# Tuning a nanobody against a bacterial PIN family protein

The target was a putative toxin component of a bacterial toxin-antitoxin system, from the PIN family.

Target sequence: MTIAPKRKPVRVVVDTNVLISAILFGGNPERLLDLAEEGRIQLILSPEIIDEMKGVLMKKFGFDRNMVESVASFVQELSEMVVPSQKLKIIRRDADNRILECAIEGGASCIISGDKRHILPLKEFRGIKILSPSDFLKFMESEV

Starting nanobody, numbered sequentially along the chain: EVQLVESGGGLVQAGGSLRLSCVASGIVSGRRLMAWYRQPPGNERDWVATIVYRFTQYADSVKGRFTVSRDNAKNTLYLQMNSLEPEDTATYYCWDGRNQIWGQGTLVTVSS

A model of the two together, with the target as the first chain:
Amino acid sequence: MTIAPKRKPVRVVVDTNVLISAILFGGNPERLLDLAEEGRIQLILSPEIIDEMKGVLMKKFGFDRNMVESVASFVQELSEMVVPSQKLKIIRRDADNRILECAIEGGASCIISGDKRHILPLKEFRGIKILSPSDFLKFMESEV
Amino acid sequence: EVQLVESGGGLVQAGGSLRLSCVASGIVSGRRLMAWYRQPPGNERDWVATIVYRFTQYADSVKGRFTVSRDNAKNTLYLQMNSLEPEDTATYYCWDGRNQIWGQGTLVTVSS
């Protein structure tokens, strides 16, 4: 074998704000989309995360229905969709439990979040690493 | 401050083609969410096409006839419109998702 085996993509769940930042504002969240297109990570999403994203786009950013559905179609094309079967009550802010549920159902290795108050302080959950976008990118660079 | 200026509209016969341009002032990310909308006379503004990264999406009414693209070096978004129909008559607007701003619009009239 003169060609090394292709490495499996790192399976990741991103919180809703990281996902929206990747699409609208760029920066480190946007680089996650580059990694997904390169096949180095596999984004994992759930209907609950998609619905939360749609709600934020409509309420906070004023997107009309067609634009919201267009963005949803884009992120679904880039992702593996899972349907969590369990409801968790780990984090006091219940919407954040949807992130944990998605990560468990999807067999994610990492959760990527900028939430310094609720998600990041967990540091890990059932073997799943919880990293900021910047720390995750540093982790990916060390995996070369 | 980002401003969007559309151009390329005009009068064209059914079956014809036009290419619309939307030039953005200031720095615009080449991966940014942008879109084309159109407002037919006396009607509401309708979504036409979206571009984000390499992904494009189109309204059913224009699929196969319209193509959205961009030239990042020129900060320009394009809409290539082929096989135009009278129902395509509208003012066409460029939209930038980051700043949530609209251009002033360019009128396309398709005569039968």

All structures and binding effects here are computed predictions, not laboratory measurements.

Step 1. Leu33→Phe changed a residue in the nanobody's first binding loop, CDR1, that rested against the target's Phe63, Met67 and Val71. With this change, the target was predicted to be held more weakly. Phenylalanine kept those partners and added target Leu24, but binder Tyr37 stopped packing against target Asp64, and binder Tyr53 lost a hydrogen bond. The bulkier ring may have disturbed the surrounding fit. The starting design remained the current lead.

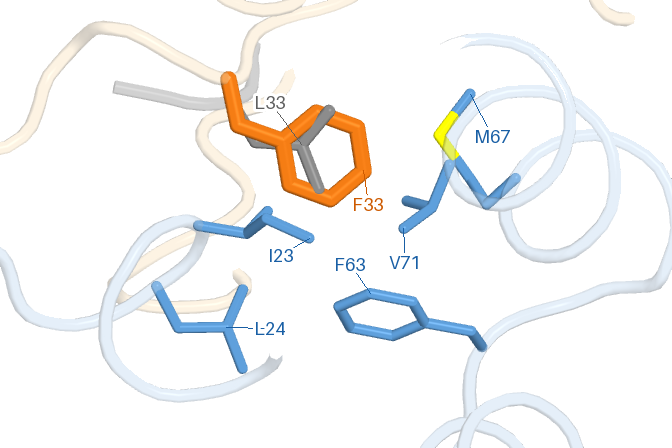
Leu33→Phe, with the old side chain in gray, the new one in orange, and target Ile23, Leu24, Phe63, Met67 and Val71 in blue. Each close-up shows one of several predicted models, with close polar atoms joined by dashes; some don't hold up in repeat predictions, and the text doesn't count them.

Step 2. Leu33→Gln put a polar amide in place of the same leucine, beside target Phe63, Met67 and Val71. The variant's predicted affinity sank far below the current lead's. No reliable bound arrangement emerged, perhaps because burying an amide among oily side chains strips away its water without supplying new hydrogen bonds. Leucine stayed.

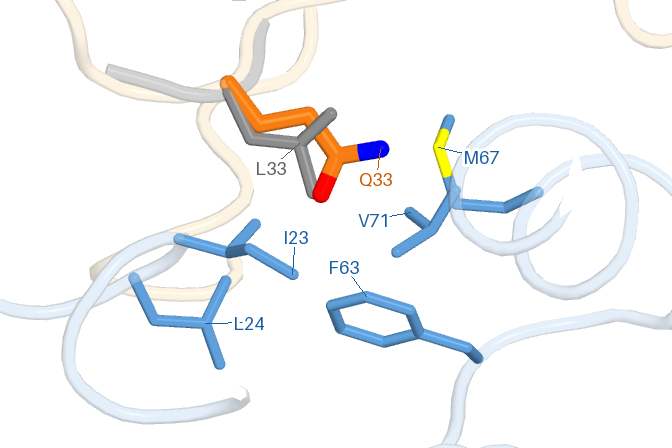
Leu33→Gln laid onto the earlier design's pose, with target Ile23, Leu24, Phe63, Met67 and Val71.

Step 3. Tyr53→Asn replaced a CDR2 residue that lay against the target's Leu33, Glu37 and Phe74 and hydrogen-bonded to the backbone of its Glu30. For this variant, modelled binding improved. Asparagine traded those contacts for a hydrogen bond to target Glu37, while binder Arg54 lost its salt bridge to that glutamate. A polar partner for Glu37 at position 53 may have been worth more than the ring's packing. The variant became the current lead.

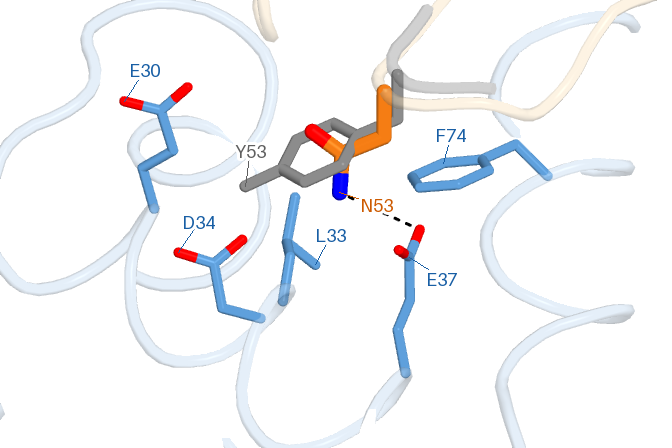
Tyr53→Asn, with target Glu30, Leu33, Asp34, Glu37 and Phe74.

Step 4. Arg31→Gln removed the charge from a CDR1 residue that formed salt bridges with target Glu30 and Asp34. The target was expected to be held about as tightly as before. Glutamine found no lasting partner and binder Gln57 no longer packed against target Ser70, but binder Arg54 regained its bridge to target Glu37, possibly offsetting the losses. The change was not kept.

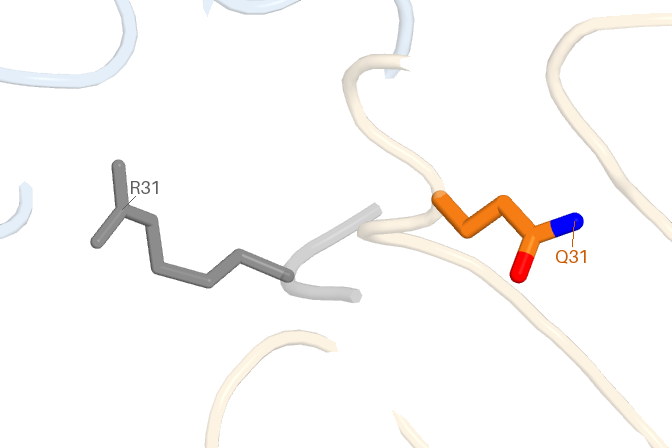
Arg31→Gln, with the old binder laid onto the new pose and no target residue near enough to draw.

Step 5. Arg98→Ser shortened a CDR3 residue that leaned on target Leu24 and Phe25 and hydrogen-bonded to the latter's backbone. Computed affinity stayed roughly level with the current lead's. Serine touched target Leu24 and bonded to its backbone instead, while binder Leu33 lost contact with target Ile23. A small polar side chain apparently served about as well here, and the current lead kept its arginine.

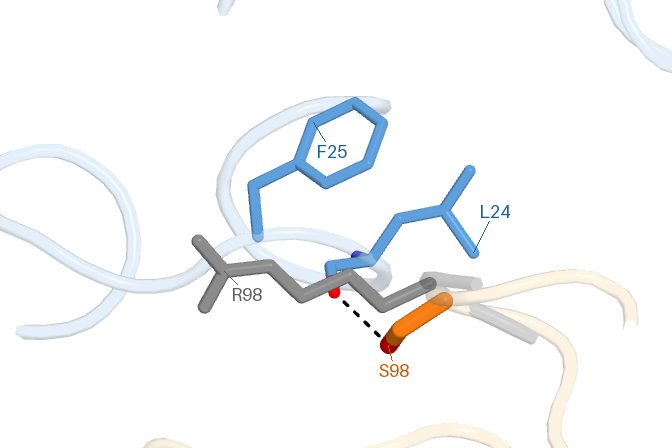
Arg98→Ser beside target Leu24 and Phe25.

Step 6. Ser29→Leu exchanged a CDR1 serine, hydrogen-bonded to target Glu30, for a hydrophobic residue. Predicted binding was essentially unchanged. Leucine made no persistent contact with the target, although binder Asn53 now reached target Phe74. The serine's bond probably contributed little, as is common where water can compete for the same groups. The change was set aside.

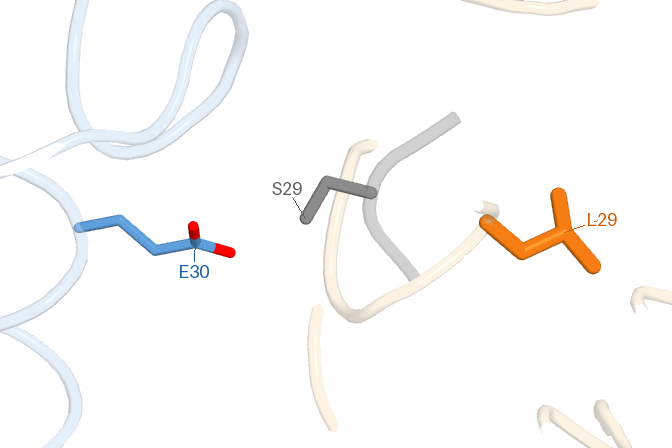
Ser29→Leu, shown with target Glu30.

Step 7. Arg31→Lys put a different positive side chain where arginine paired with target Glu30 and Asp34. The variant was predicted to hold the target about equally tightly. Lysine preserved the salt bridge to Asp34 and rested against Glu30, and binder Asn53 picked up target Phe74. Since neutral glutamine had fared similarly, the exact charge pairing here seemed to matter little. Arginine remained.

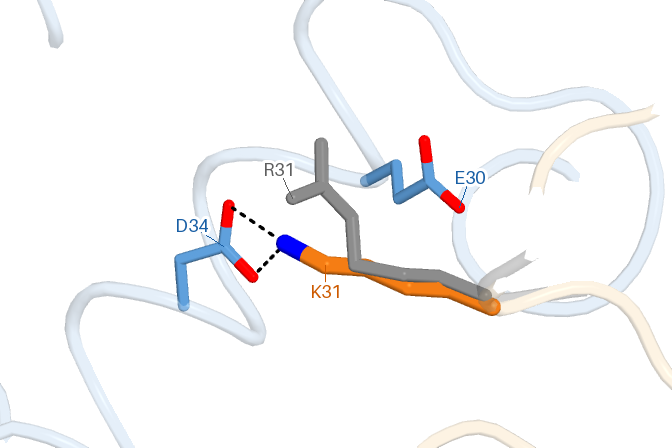
Arg31→Lys, with target Glu30 and Asp34.

Step 8. Leu33→Arg introduced a long, charged side chain where the current lead's leucine touched target Ile23, Leu24, Phe63, Met67 and Val71. Modelled affinity fell far below that of the current lead, which was retained. As with glutamine at this position, the nanobody could not be placed on the target with confidence. The hydrophobic patch probably offered nothing to repay the cost of burying a charge.

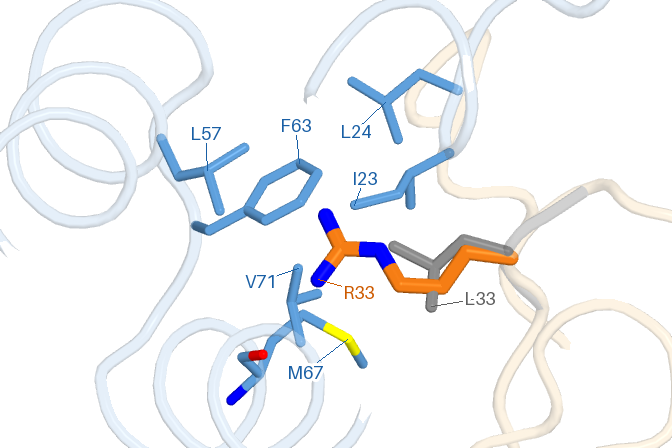
Leu33→Arg laid onto the earlier design's pose, with target Ile23, Leu24, Leu57, Phe63, Met67 and Val71.

Step 9. Ser29→Gln placed a longer polar residue at the site of the hydrogen bond to target Glu30. Binding was predicted to remain much the same. Glutamine did not settle on any target residue, while a backbone hydrogen bond appeared between binder Arg31 and target Glu30. This again suggested that position 29 carried little weight, and the current lead stood.

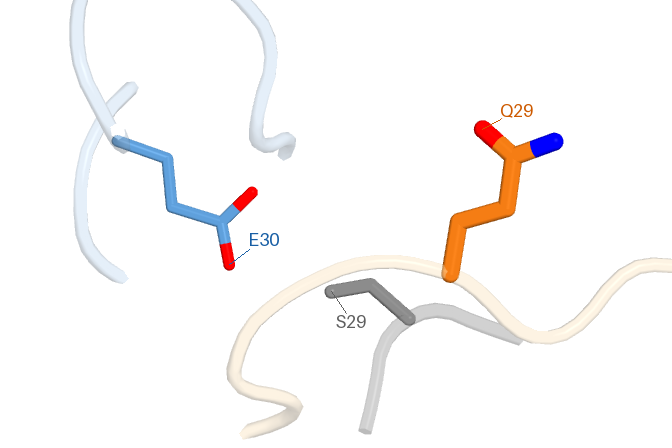
Ser29→Gln, shown with target Glu30.

Step 10. Leu33→Ile swapped in an isomer of the leucine nestled among target Ile23, Leu24, Phe63, Met67 and Val71. The predicted grip on the target weakened. Isoleucine reached only Met67, and binder Gln100 lost its packing against target Phe63. Isoleucine branches closer to the backbone than leucine does, so the likely problem was shape, which hydrophobicity alone could not make up for. Leucine was kept.

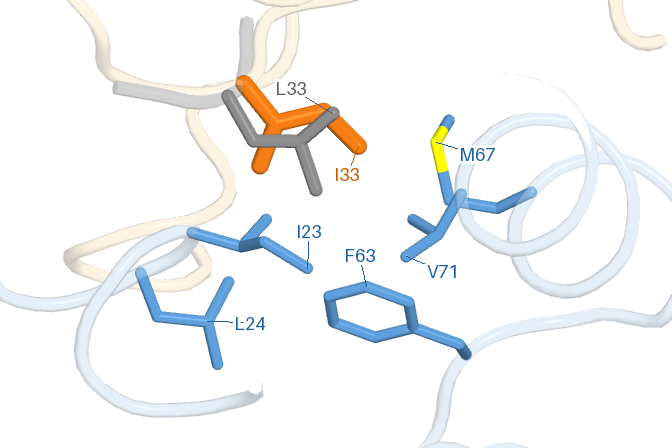
Leu33→Ile, with target Ile23, Leu24, Phe63, Met67 and Val71.

Step 11. Gln57→Met altered a CDR2 residue that lay against target Ser70 and hydrogen-bonded to both Ser70 and Ser73 on that helix. The variant's computed affinity rose above the current lead's. Methionine still touched Ser70 but made neither bond, and binder Gln100 lost contact with target Phe61. These contacts did not explain the gain, though methionine may have been cheaper than an amide to shield from water. The new current lead carried Asn53 and Met57.

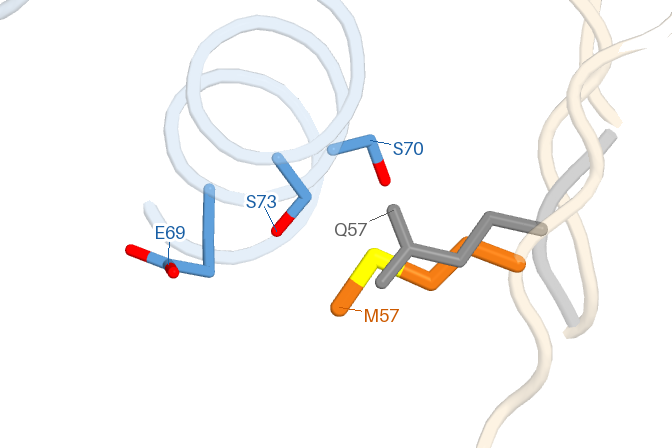
Gln57→Met, with target Glu69, Ser70 and Ser73.

Step 12. Arg98→Glu reversed the charge of the CDR3 residue, which now rested on target Leu24 alone. Predicted binding deteriorated sharply. Glutamate had no stable contact, and the nanobody shifted on the target. Binder Leu33 left target Met67 and Val71, and binder Thr50 lost its hydrogen bond to target Ser70. In the new position, binder Trp47 met Ser70 and binder Arg54 bridged to target Glu30 and Asp34. Because serine had been tolerated here, the added negative charge was a likelier cause than the missing arginine. The change was dropped.

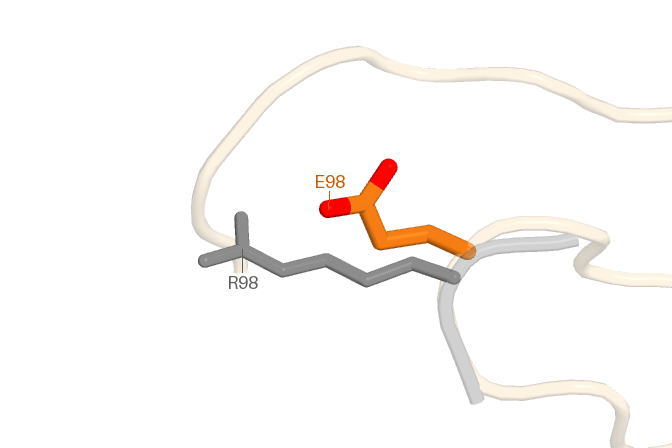
Arg98→Glu, with the old binder laid onto the new pose and no target residue close enough to show.

Step 13. Ser29→Gly removed a side chain that by now only grazed target Glu30. The target was expected to be held about as firmly as by the current lead. Glycine made no consistent contact, and its similarity in outcome to leucine and glutamine suggested that this position lay outside the important part of the interface. Serine stayed.

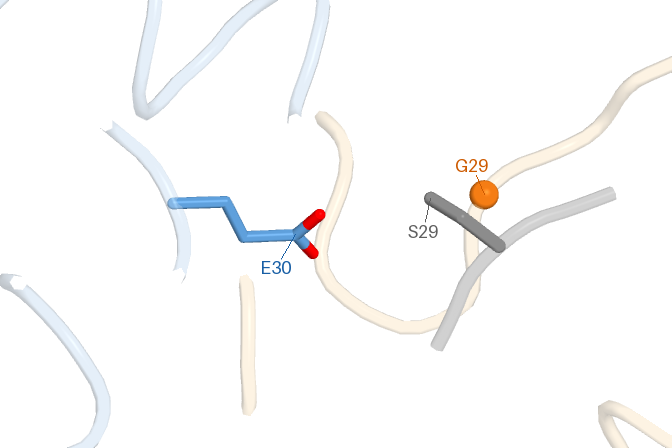
Ser29→Gly, shown with target Glu30.

Step 14. Leu33→Val shortened the binder residue lying against target Leu24, Phe63, Met67 and Val71. Predicted affinity dropped below the current lead's. Valine retained only Leu24, although binder Ala35 now touched target Met67 and binder Gln100 regained target Phe61. Like isoleucine, valine branches near the backbone, and it probably lacked the reach to cover the patch. The current lead was unchanged.

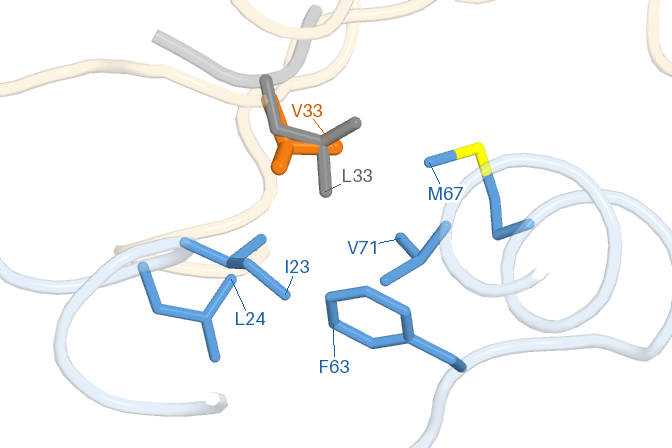
Leu33→Val, with target Ile23, Leu24, Phe63, Met67 and Val71.

Step 15. Val52→Leu enlarged a hydrophobic CDR2 residue that sat against target Phe74. Modelled binding held roughly steady. Leucine kept that contact and extended to target Ile23. There seemed to be room for the extra carbon but little reward for filling it, so valine was retained.

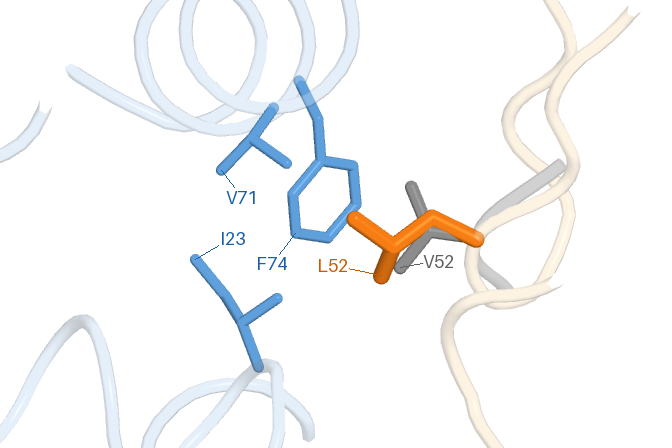
Val52→Leu, with target Ile23, Val71 and Phe74.

Step 16. Arg31→Asn put a short, neutral residue where arginine now touched target Glu30 and Asp34 and formed salt bridges with Asp34 and Glu37. The computed hold on the target was about the same. Asparagine had no steady partner, while binder Arg32 came to rest on the target's Leu33. The lost bridges probably gave little net benefit, perhaps because their charges were served just as well by water. The change was not adopted.

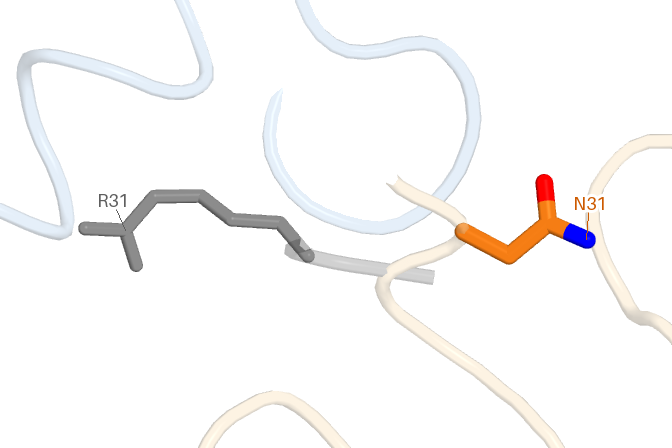
Arg31→Asn, with the old binder laid onto the new pose and no target residue within drawing range.

Step 17. Phe55→Leu replaced a CDR2 aromatic ring that lay across target Ser73, Phe74 and Glu77. The variant's modelled affinity fell below the current lead's. Leucine touched only Phe74, suggesting that the broad, flat ring covered a stretch of helix that the smaller side chain could not. Phenylalanine stayed.

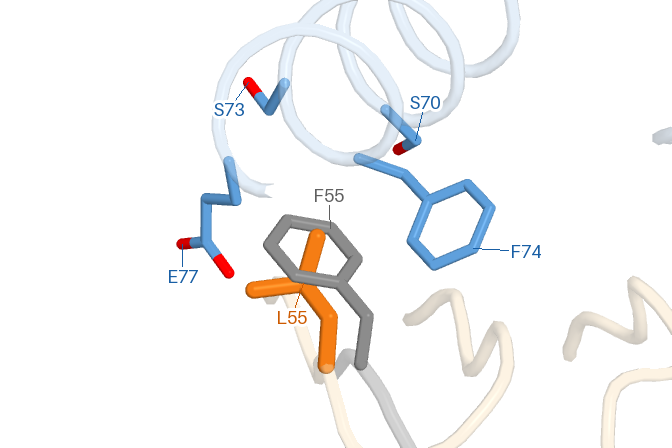
Phe55→Leu, with target Ser70, Ser73, Phe74 and Glu77.

Step 18. Asn53→Arg lengthened and charged the CDR2 residue that touched and hydrogen-bonded to target Glu37. For this variant, predicted binding improved. Arginine formed salt bridges with target Asp34 and Glu37 and lay against the target's Leu33, Glu37 and Phe74. It appeared to combine the packing that tyrosine had offered with the polar pairing that asparagine had introduced, now reinforced by opposite charges. The change was kept.

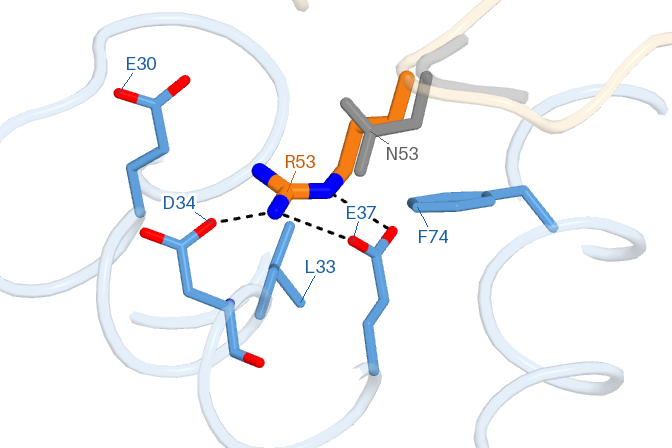
Asn53→Arg, with target Glu30, Leu33, Asp34, Glu37 and Phe74.

The best design overall differed from the start by Tyr53→Arg + Gln57→Met. It was predicted to bind far better than the starting nanobody, and its interface was modelled with confidence.

Final sequence: EVQLVESGGGLVQAGGSLRLSCVASGIVSGRRLMAWYRQPPGNERDWVATIVRRFTMYADSVKGRFTVSRDNAKNTLYLQMNSLEPEDTATYYCWDGRNQIWGQGTLVTVSS

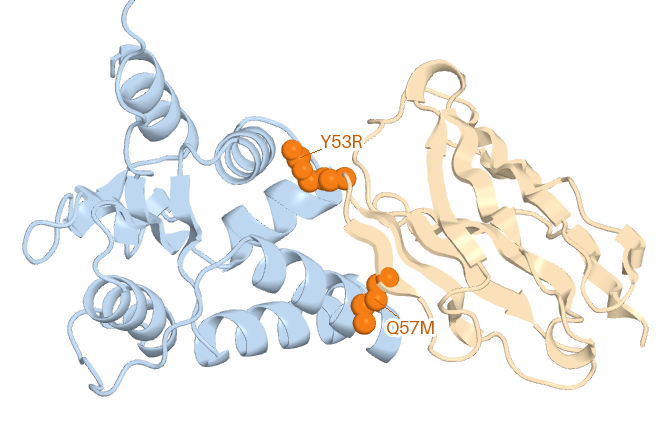
The whole final complex, with the target in pale blue, the binder in pale orange, and binder Arg53 and Met57 as orange spheres.

The predictions favored a binder that fitted the target's hydrophobic patch at Leu24, Phe63, Met67 and Val71, with leucine at binder position 33 the best of the residues tried. In CDR2, they favored a long, positive side chain at 53 facing target Asp34 and Glu37, an aromatic ring at 55 across target Ser73, Phe74 and Glu77, and methionine over glutamine at 57. Either valine or leucine served at 52. Binder Tyr37, Trp47, Thr50, Trp95 and Gln100 also lined the final interface, but they were never varied, so their preferences remained untested.

Binder positions 29 and 31 accepted every replacement tried without a predicted gain, and 98 accepted serine. The changes to avoid, by these predictions, were above all a polar or charged residue at 33 and a negative charge at 98, followed by a bulkier or early-branching side chain at 33 and the loss of the ring at 55.